The surface this nanobody covers on LAMTOR2, a Ragulator complex protein homolog from Trichinellida, is a largely nonpolar helix face, together with neighbouring strands and loops that add charged side chains. All structures and binding effects described here come from computational prediction, not laboratory measurement.

Target sequence: MIRPTVLNSILCQANAEGVTGTLLMNREGMVLCHAGCDESRAEAIAAIASNIWCSYEKSGQETFRDDKLKWFFLEGSEGRIAICKVATLLLCMVANDTVEIGMLRSKLHAVKHCLEPSLTHILPR

Starting nanobody: QLQLVESGGGLVQAGGSMRLSCAASRNIQFVLVGWHRQAPGKQRELVAKIVVTRTSYADSVKGRFTISRDNTKNTVYLQMNSLKVEDTAVYYCAANDVIAPKEYWGQGTQVTVSS

Structure prediction before any mutation:
Amino acid sequence: MIRPTVLNSILCQANAEGVTGTLLMNREGMVLCHAGCDESRAEAIAAIASNIWCSYEKSGQETFRDDKLKWFFLEGSEGRIAICKVATLLLCMVANDTVEIGMLRSKLHAVKHCLEPSLTHILPR
Amino acid sequence: QLQLVESGGGLVQAGGSMRLSCAASRNIQFVLVGWHRQAPGKQRELVAKIVVTRTSYADSVKGRFTISRDNTKNTVYLQMNSLKVEDTAVYYCAANDVIAPKEYWGQGTQVTVSS
């Protein structure tokens, strides 16, 4: 079982070099842990991210059956958002426009890789 | 750019109801929209906010005010029931693009609650 302070530390370390928020949430958009943004912004990001993820995941299953949504990336003119699954949870990063798409994906993957052993330890068995 | 235009304000007696509207110039599906108010001599305060389907309210209005939105009209509403004299204020619509954080404000609409 992972402790909230360990989750916080991992997310805080990810909030660097143009990353302005890192969040872990359930599929309903309840924030479990966040760093780099205030609680109000974290709640708004989580509502958007969970809605996007679940909508596209459902549509993909109905349309493509065998395909799974691995990553979702949304690019605005002044910022980026990236979403992926970590075990049964969602991980979301928001970044300013100084972070290129490939860099944001690499950062998201690094945080996912760091978190999954802890979360997988909870799920198996 | 995002423009916001409030409407629906005016004079109402205590205990009455009023609905404010905030019309946006473009799609607000993924935009956080809030209603704020500023009474004379006081600081502006958040009253209610909505993002996607999530809503929250200040304690002073909880149970009396309801925020909602119609994405087909790009409009957010504030339904105000059981109005009190202390609800008298200029009400402002504000929007925040959460992904590229930028704040937009309307011009405000006066709500006056008389006893």

Residues are numbered sequentially along each chain, not by an antibody scheme. Each trial makes swaps in the reference, the best binder so far, and is compared with it.

## Trial 1: V51L and V98E

Q: Binder V51 in CDR2 rests on target A44 and I48. V98 in CDR3 touches target A44, I45 and I48, and its backbone hydrogen-bonds to R41. What do V51L and V98E do?

A: The variant ranks far worse, with no reliable pose. Extra bulk or a charge against the nonpolar helix could be responsible.

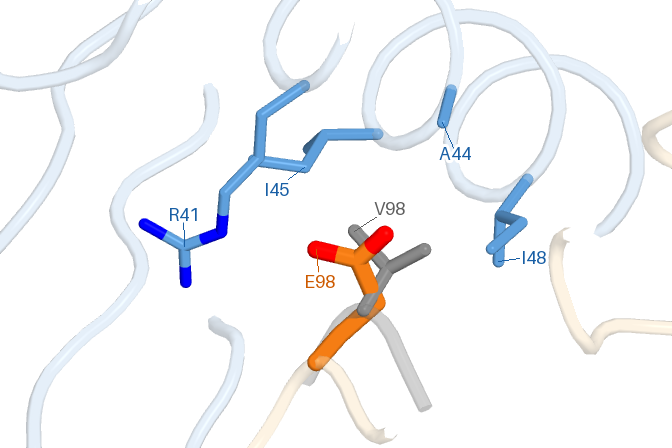
V98E near target R41, A44, I45 and I48, with the old side chain gray, the new one orange and target residues blue. In every panel, a dashed line is a polar contact in that particular model; the text follows the consensus of the predictions, so the two can differ.

## Trial 2: V51Y

Q: How does V51Y alone fare, replacing the valine against target A44 and I48?

A: It is a far poorer predicted binder and cannot be placed confidently. The aromatic ring probably needs more room than the helix leaves.

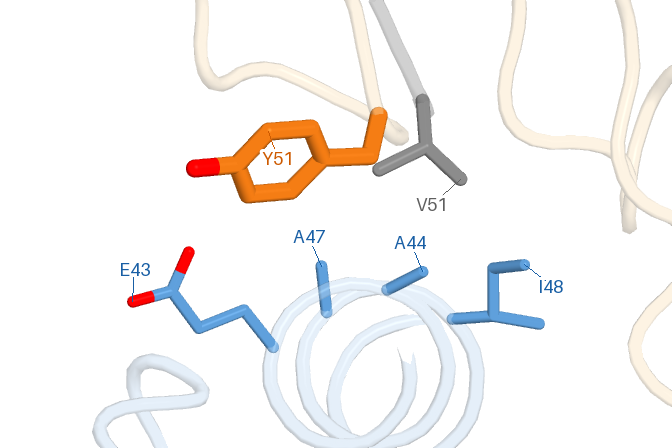
V51Y beside target E43, A44, A47 and I48.

## Trial 3: V98S

Q: Binder V98 lies against target A44, I45 and I48. What follows from V98S?

A: Predicted binding falls sharply, and the pose becomes uncertain. Serine retains the backbone that bonds to target R41, so lost nonpolar packing is the likely cause.

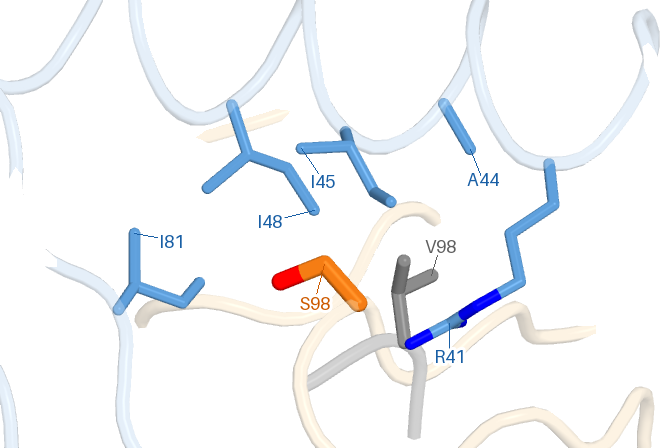
V98S among target R41, A44, I45, I48 and I81.

## Trial 4: L32V and P101A

Q: Binder L32 in CDR1 grazes target A44, and P101 in CDR3 leans on target R41. How do L32V and P101A compare?

A: The pair ranks better and joins the reference. Both new residues only brush those same partners, and binder R54 stops packing against target G29. These contacts do not explain the gain.

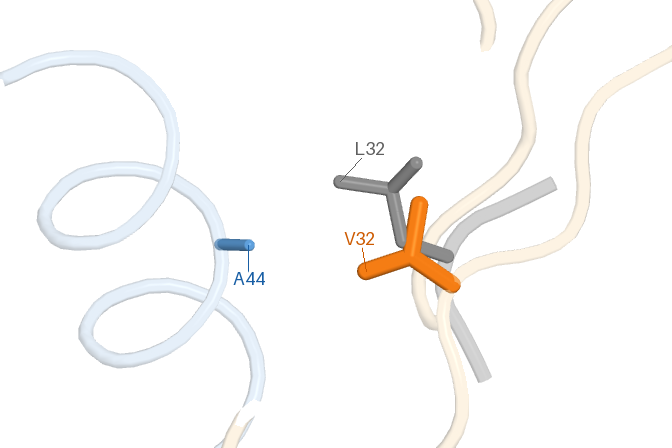
L32V next to target A44.

## Trial 5: R54W and V98E

Q: Binder R54 in CDR2 hydrogen-bonds to the target's E28 backbone and touches its A47, while V98 meets target R41, A44 and I45. What about R54W with V98E?

A: This ranks far worse, leaving no dependable pose. Tryptophan may forfeit the hydrogen bond, and glutamate may bury a charge, but their effects cannot be separated.

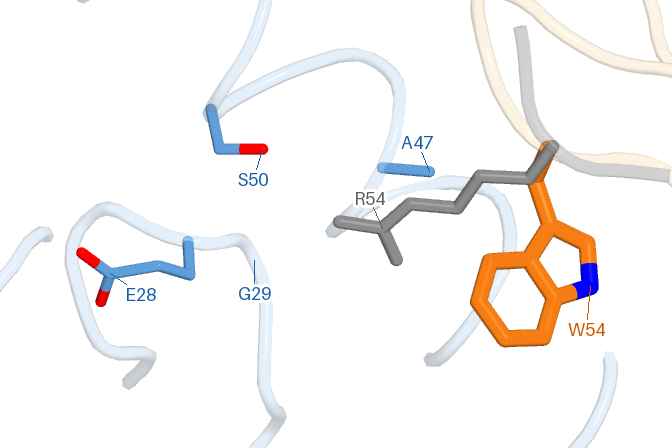
R54W near target E28, G29, A47 and S50.

## Trial 6: V52T and R54D

Q: In CDR2, V52 contacts target I48 and N51, and R54 reaches target E28 and A47. What happens with V52T and R54D?

A: Together they are predicted to diminish binding. T52 keeps valine's partners, whereas D54 has no lasting contact, which suggests that losing arginine's reach is the main cost.

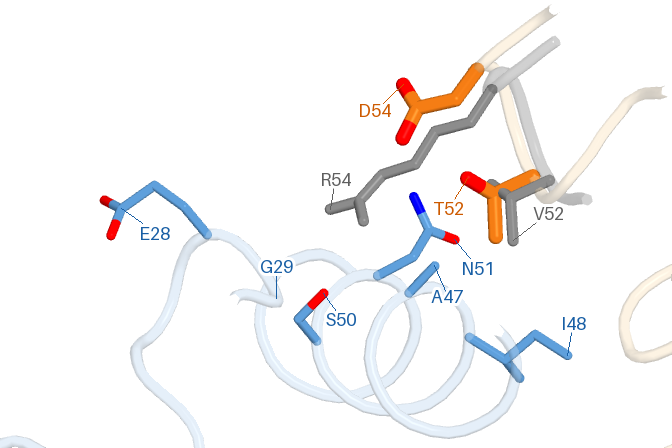
V52T and R54D with target E28, G29, A47, I48 and N51.

## Trial 7: K49N and A100H

Q: Binder K49 in CDR2 lightly touches target S40, and A100 in CDR3 sits against target E78. Where do K49N and A100H rank?

A: They rank far worse, without a trustworthy pose. Histidine may crowd the target loop, though the lost lysine could also matter.

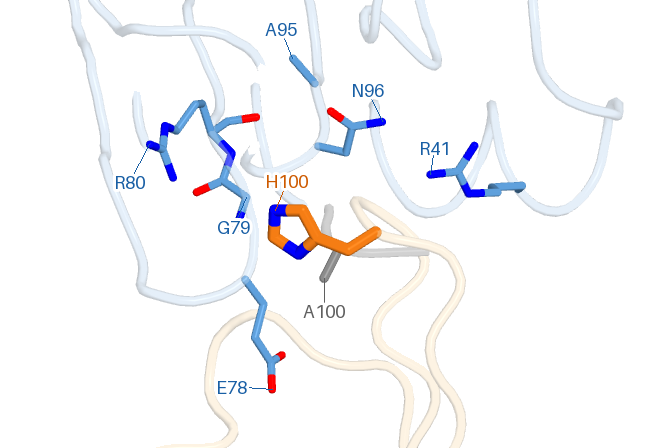
A100H near target R41, E78, G79 and R80.

## Trial 8: A101R

Q: Binder A101 makes only glancing contact with target R41. What does A101R do?

A: It gives a better predicted binder and is carried forward. R101 lies against target T20 and R41, and this added packing apparently outweighs having two positive charges close together.

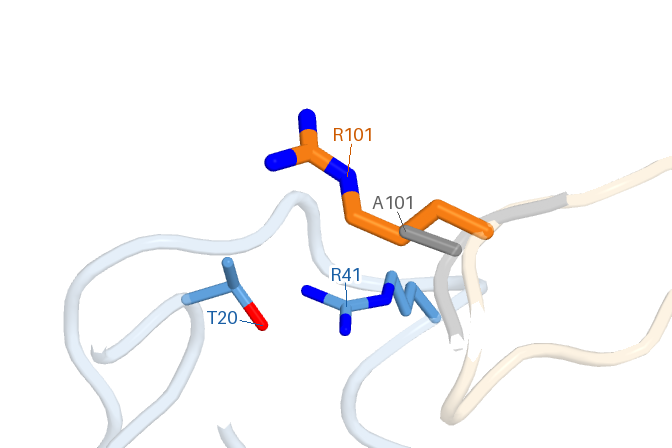
A101R beside target T20 and R41.

## Trial 9: V32D and I99T

Q: Binder V32 brushes target A44, while I99 in CDR3 nestles against target G79 and I81. How do V32D and I99T fare?

A: They are predicted to diminish binding greatly, and no clear pose emerges. Both put polar groups near nonpolar surface, so either could be at fault.

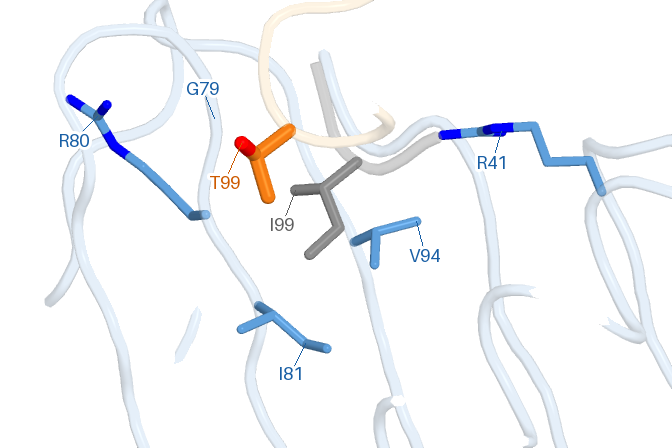
I99T near target G79, R80, I81 and V94.

## Trial 10: V32L

Q: Binder V32 scarcely reaches target A44. What comes of restoring leucine with V32L?

A: The ranking is about the same, and the reference keeps V32. Leucine also just grazes target A44, while binder V51 loses contact with target A47. The tie suggests that P101A mattered more in trial 4.

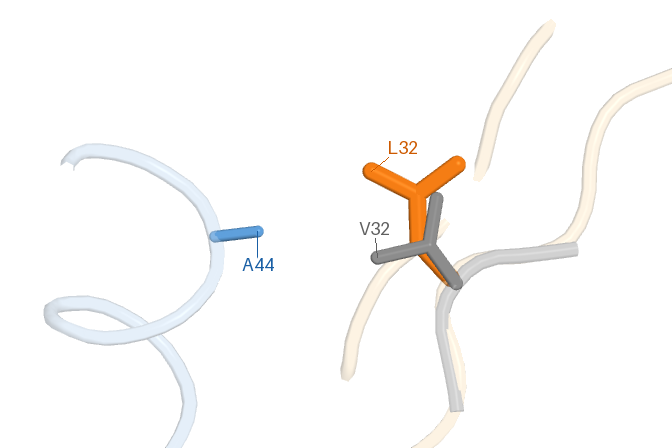
V32L next to target A44.

## Trial 11: R101T

Q: Binder R101 lies along target T20 and the like-charged R41. What is the effect of R101T?

A: The result is a poorer predicted binder. Threonine loses target T20 and hardly meets R41, so relief from repulsion seems not to repay the lost packing.

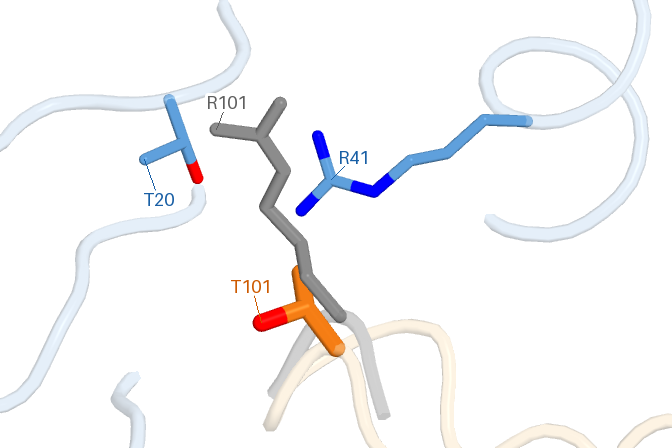
R101T beside target T20 and R41.

## Trial 12: V51W and V98K

Q: Binder V51 touches target A44, A47 and I48, and V98 touches target R41, A44 and I45. What do V51W and V98K bring?

A: The variant ranks far worse and has no credible placement. Tryptophan is probably too large, and lysine brings charge to a nonpolar patch, consistent with the single swaps at these positions.

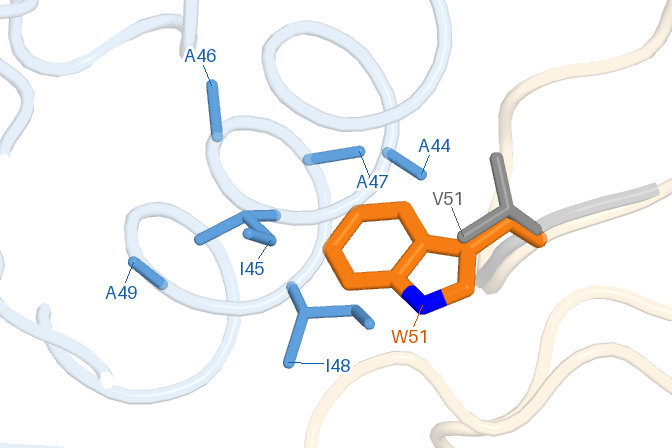
V51W against the target helix from A44 to A49.

## Trial 13: I99D

Q: Binder I99 rests against target G79 and I81. How does I99D compare?

A: It is a far poorer predicted binder, with an unresolved pose. Aspartate likely removes hydrophobic packing and places a charge where shedding water is costly.

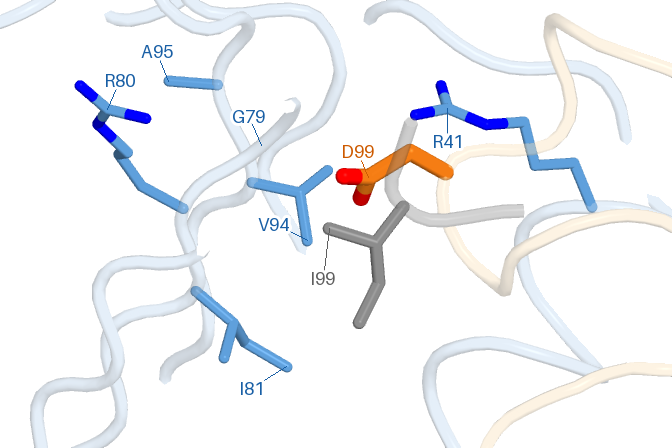
I99D near target G79, R80, I81 and V94.

## Trial 14: A100V and R101K

Q: Binder A100 meets target E78, and R101 meets target T20 and R41. What happens with A100V and R101K?

A: The pair ranks worse. V100 still touches target E78, and binder V52 gains target A47. K101 stays against the like-charged target R41 but loses T20, which may explain the drop, although valine's bulk could contribute.

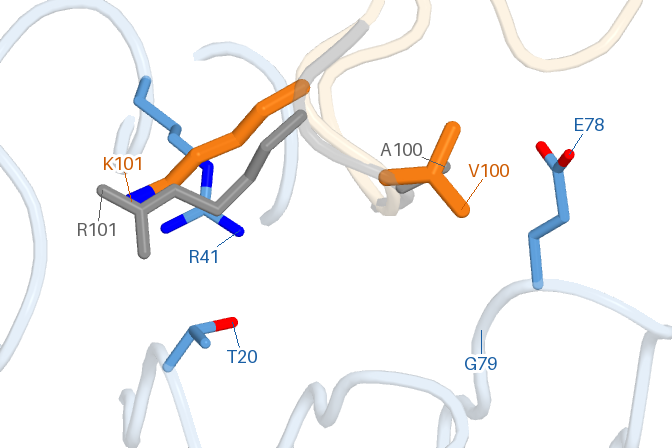
A100V and R101K with target T20, R41, E78 and G79.

## Trial 15: F30E and K102Y

Q: Binder F30 in CDR1 covers target I48 and I52, and K102 in CDR3 lies against target E78. How do F30E and K102Y fare?

A: They are predicted to diminish binding substantially. Y102 touches and hydrogen-bonds to target E78, but E30 keeps only target I48. Trading a ring for a charge on these isoleucines probably outweighs the new bond.

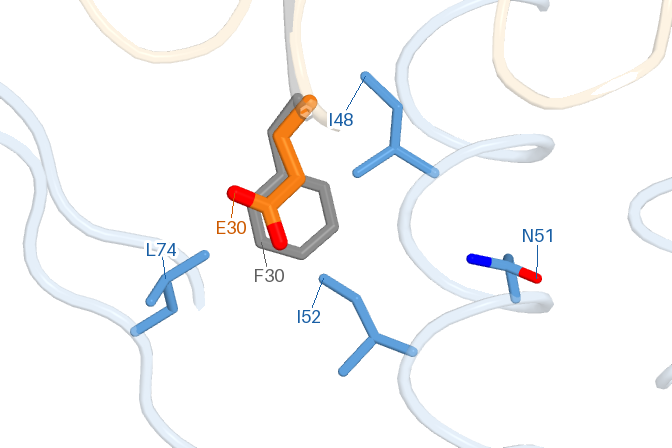
F30E near target I48, N51, I52 and L74.

## Trial 16: F30Y

Q: With the ring of binder F30 on target I48 and I52, what does F30Y do?

A: This swap is predicted to boost binding and enters the reference. Y30 keeps both isoleucine contacts and adds packing and a hydrogen bond with target N51, the likely source of the gain.

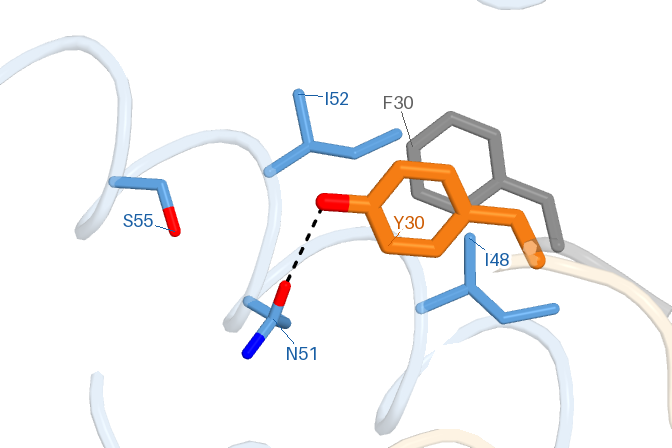
F30Y beside target I48, N51, I52 and S55.

## Trial 17: T55I

Q: Binder T55 in CDR2 has no consistent contact with the target. What follows from T55I?

A: Predicted binding is essentially unchanged, so T55 stays. Isoleucine does not engage the target either, which probably explains the tie, although binder V51 loses contact with target A44.

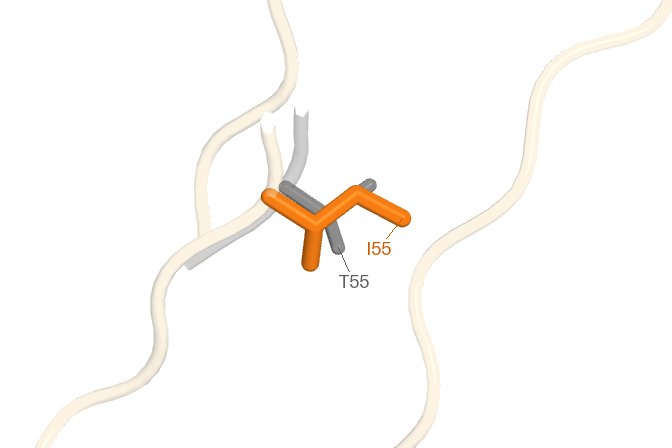
T55I, with no target residue near enough to draw.

## What this target wants

The best design carries F30Y, L32V and P101R, the last by way of alanine. It ranks far better than the start, and its predicted interface is moderately confident.

Final nanobody: QLQLVESGGGLVQAGGSMRLSCAASRNIQYVVVGWHRQAPGKQRELVAKIVVTRTSYADSVKGRFTISRDNTKNTVYLQMNSLKVEDTAVYYCAANDVIARKEYWGQGTQVTVSS

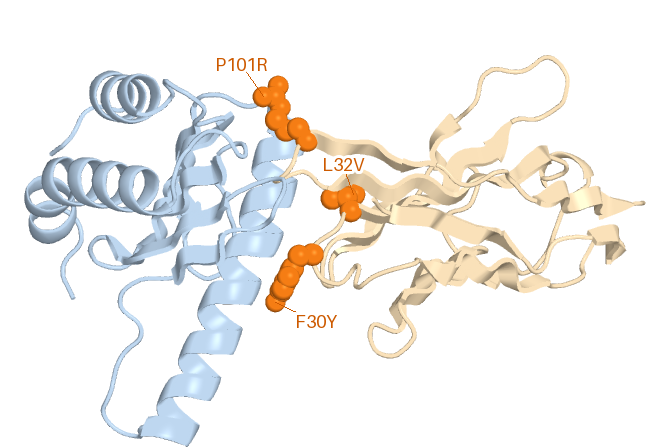
The final complex, with the target pale blue, the binder pale orange and side chains that differ from the start as orange spheres.

The predictions favor a closely fitting nonpolar core: compact valines at binder positions 51 and 98 against the target helix around A44, and isoleucine at 99 against target G79, I81 and V94. At binder position 30 they favor an aromatic ring over target I48 and I52, preferably tyrosine, which also bonds to N51.

Around that core, arginine is the preferred residue among those tried at binder position 54, where it reaches the backbone of target E28 and G29, and at 101, where it spans target T20 and R41. Binder V52 adds helix contact, and A100 and K102 meet target E78, though none of these is varied alone. Binder position 32 accepts valine or leucine, and 55 threonine or isoleucine.

The clearest things to avoid in the binder, by these predictions, are a large ring at 51 and polar or charged side chains at 98 and 99. Paired swaps also caution against acidic residues at 30 and 54.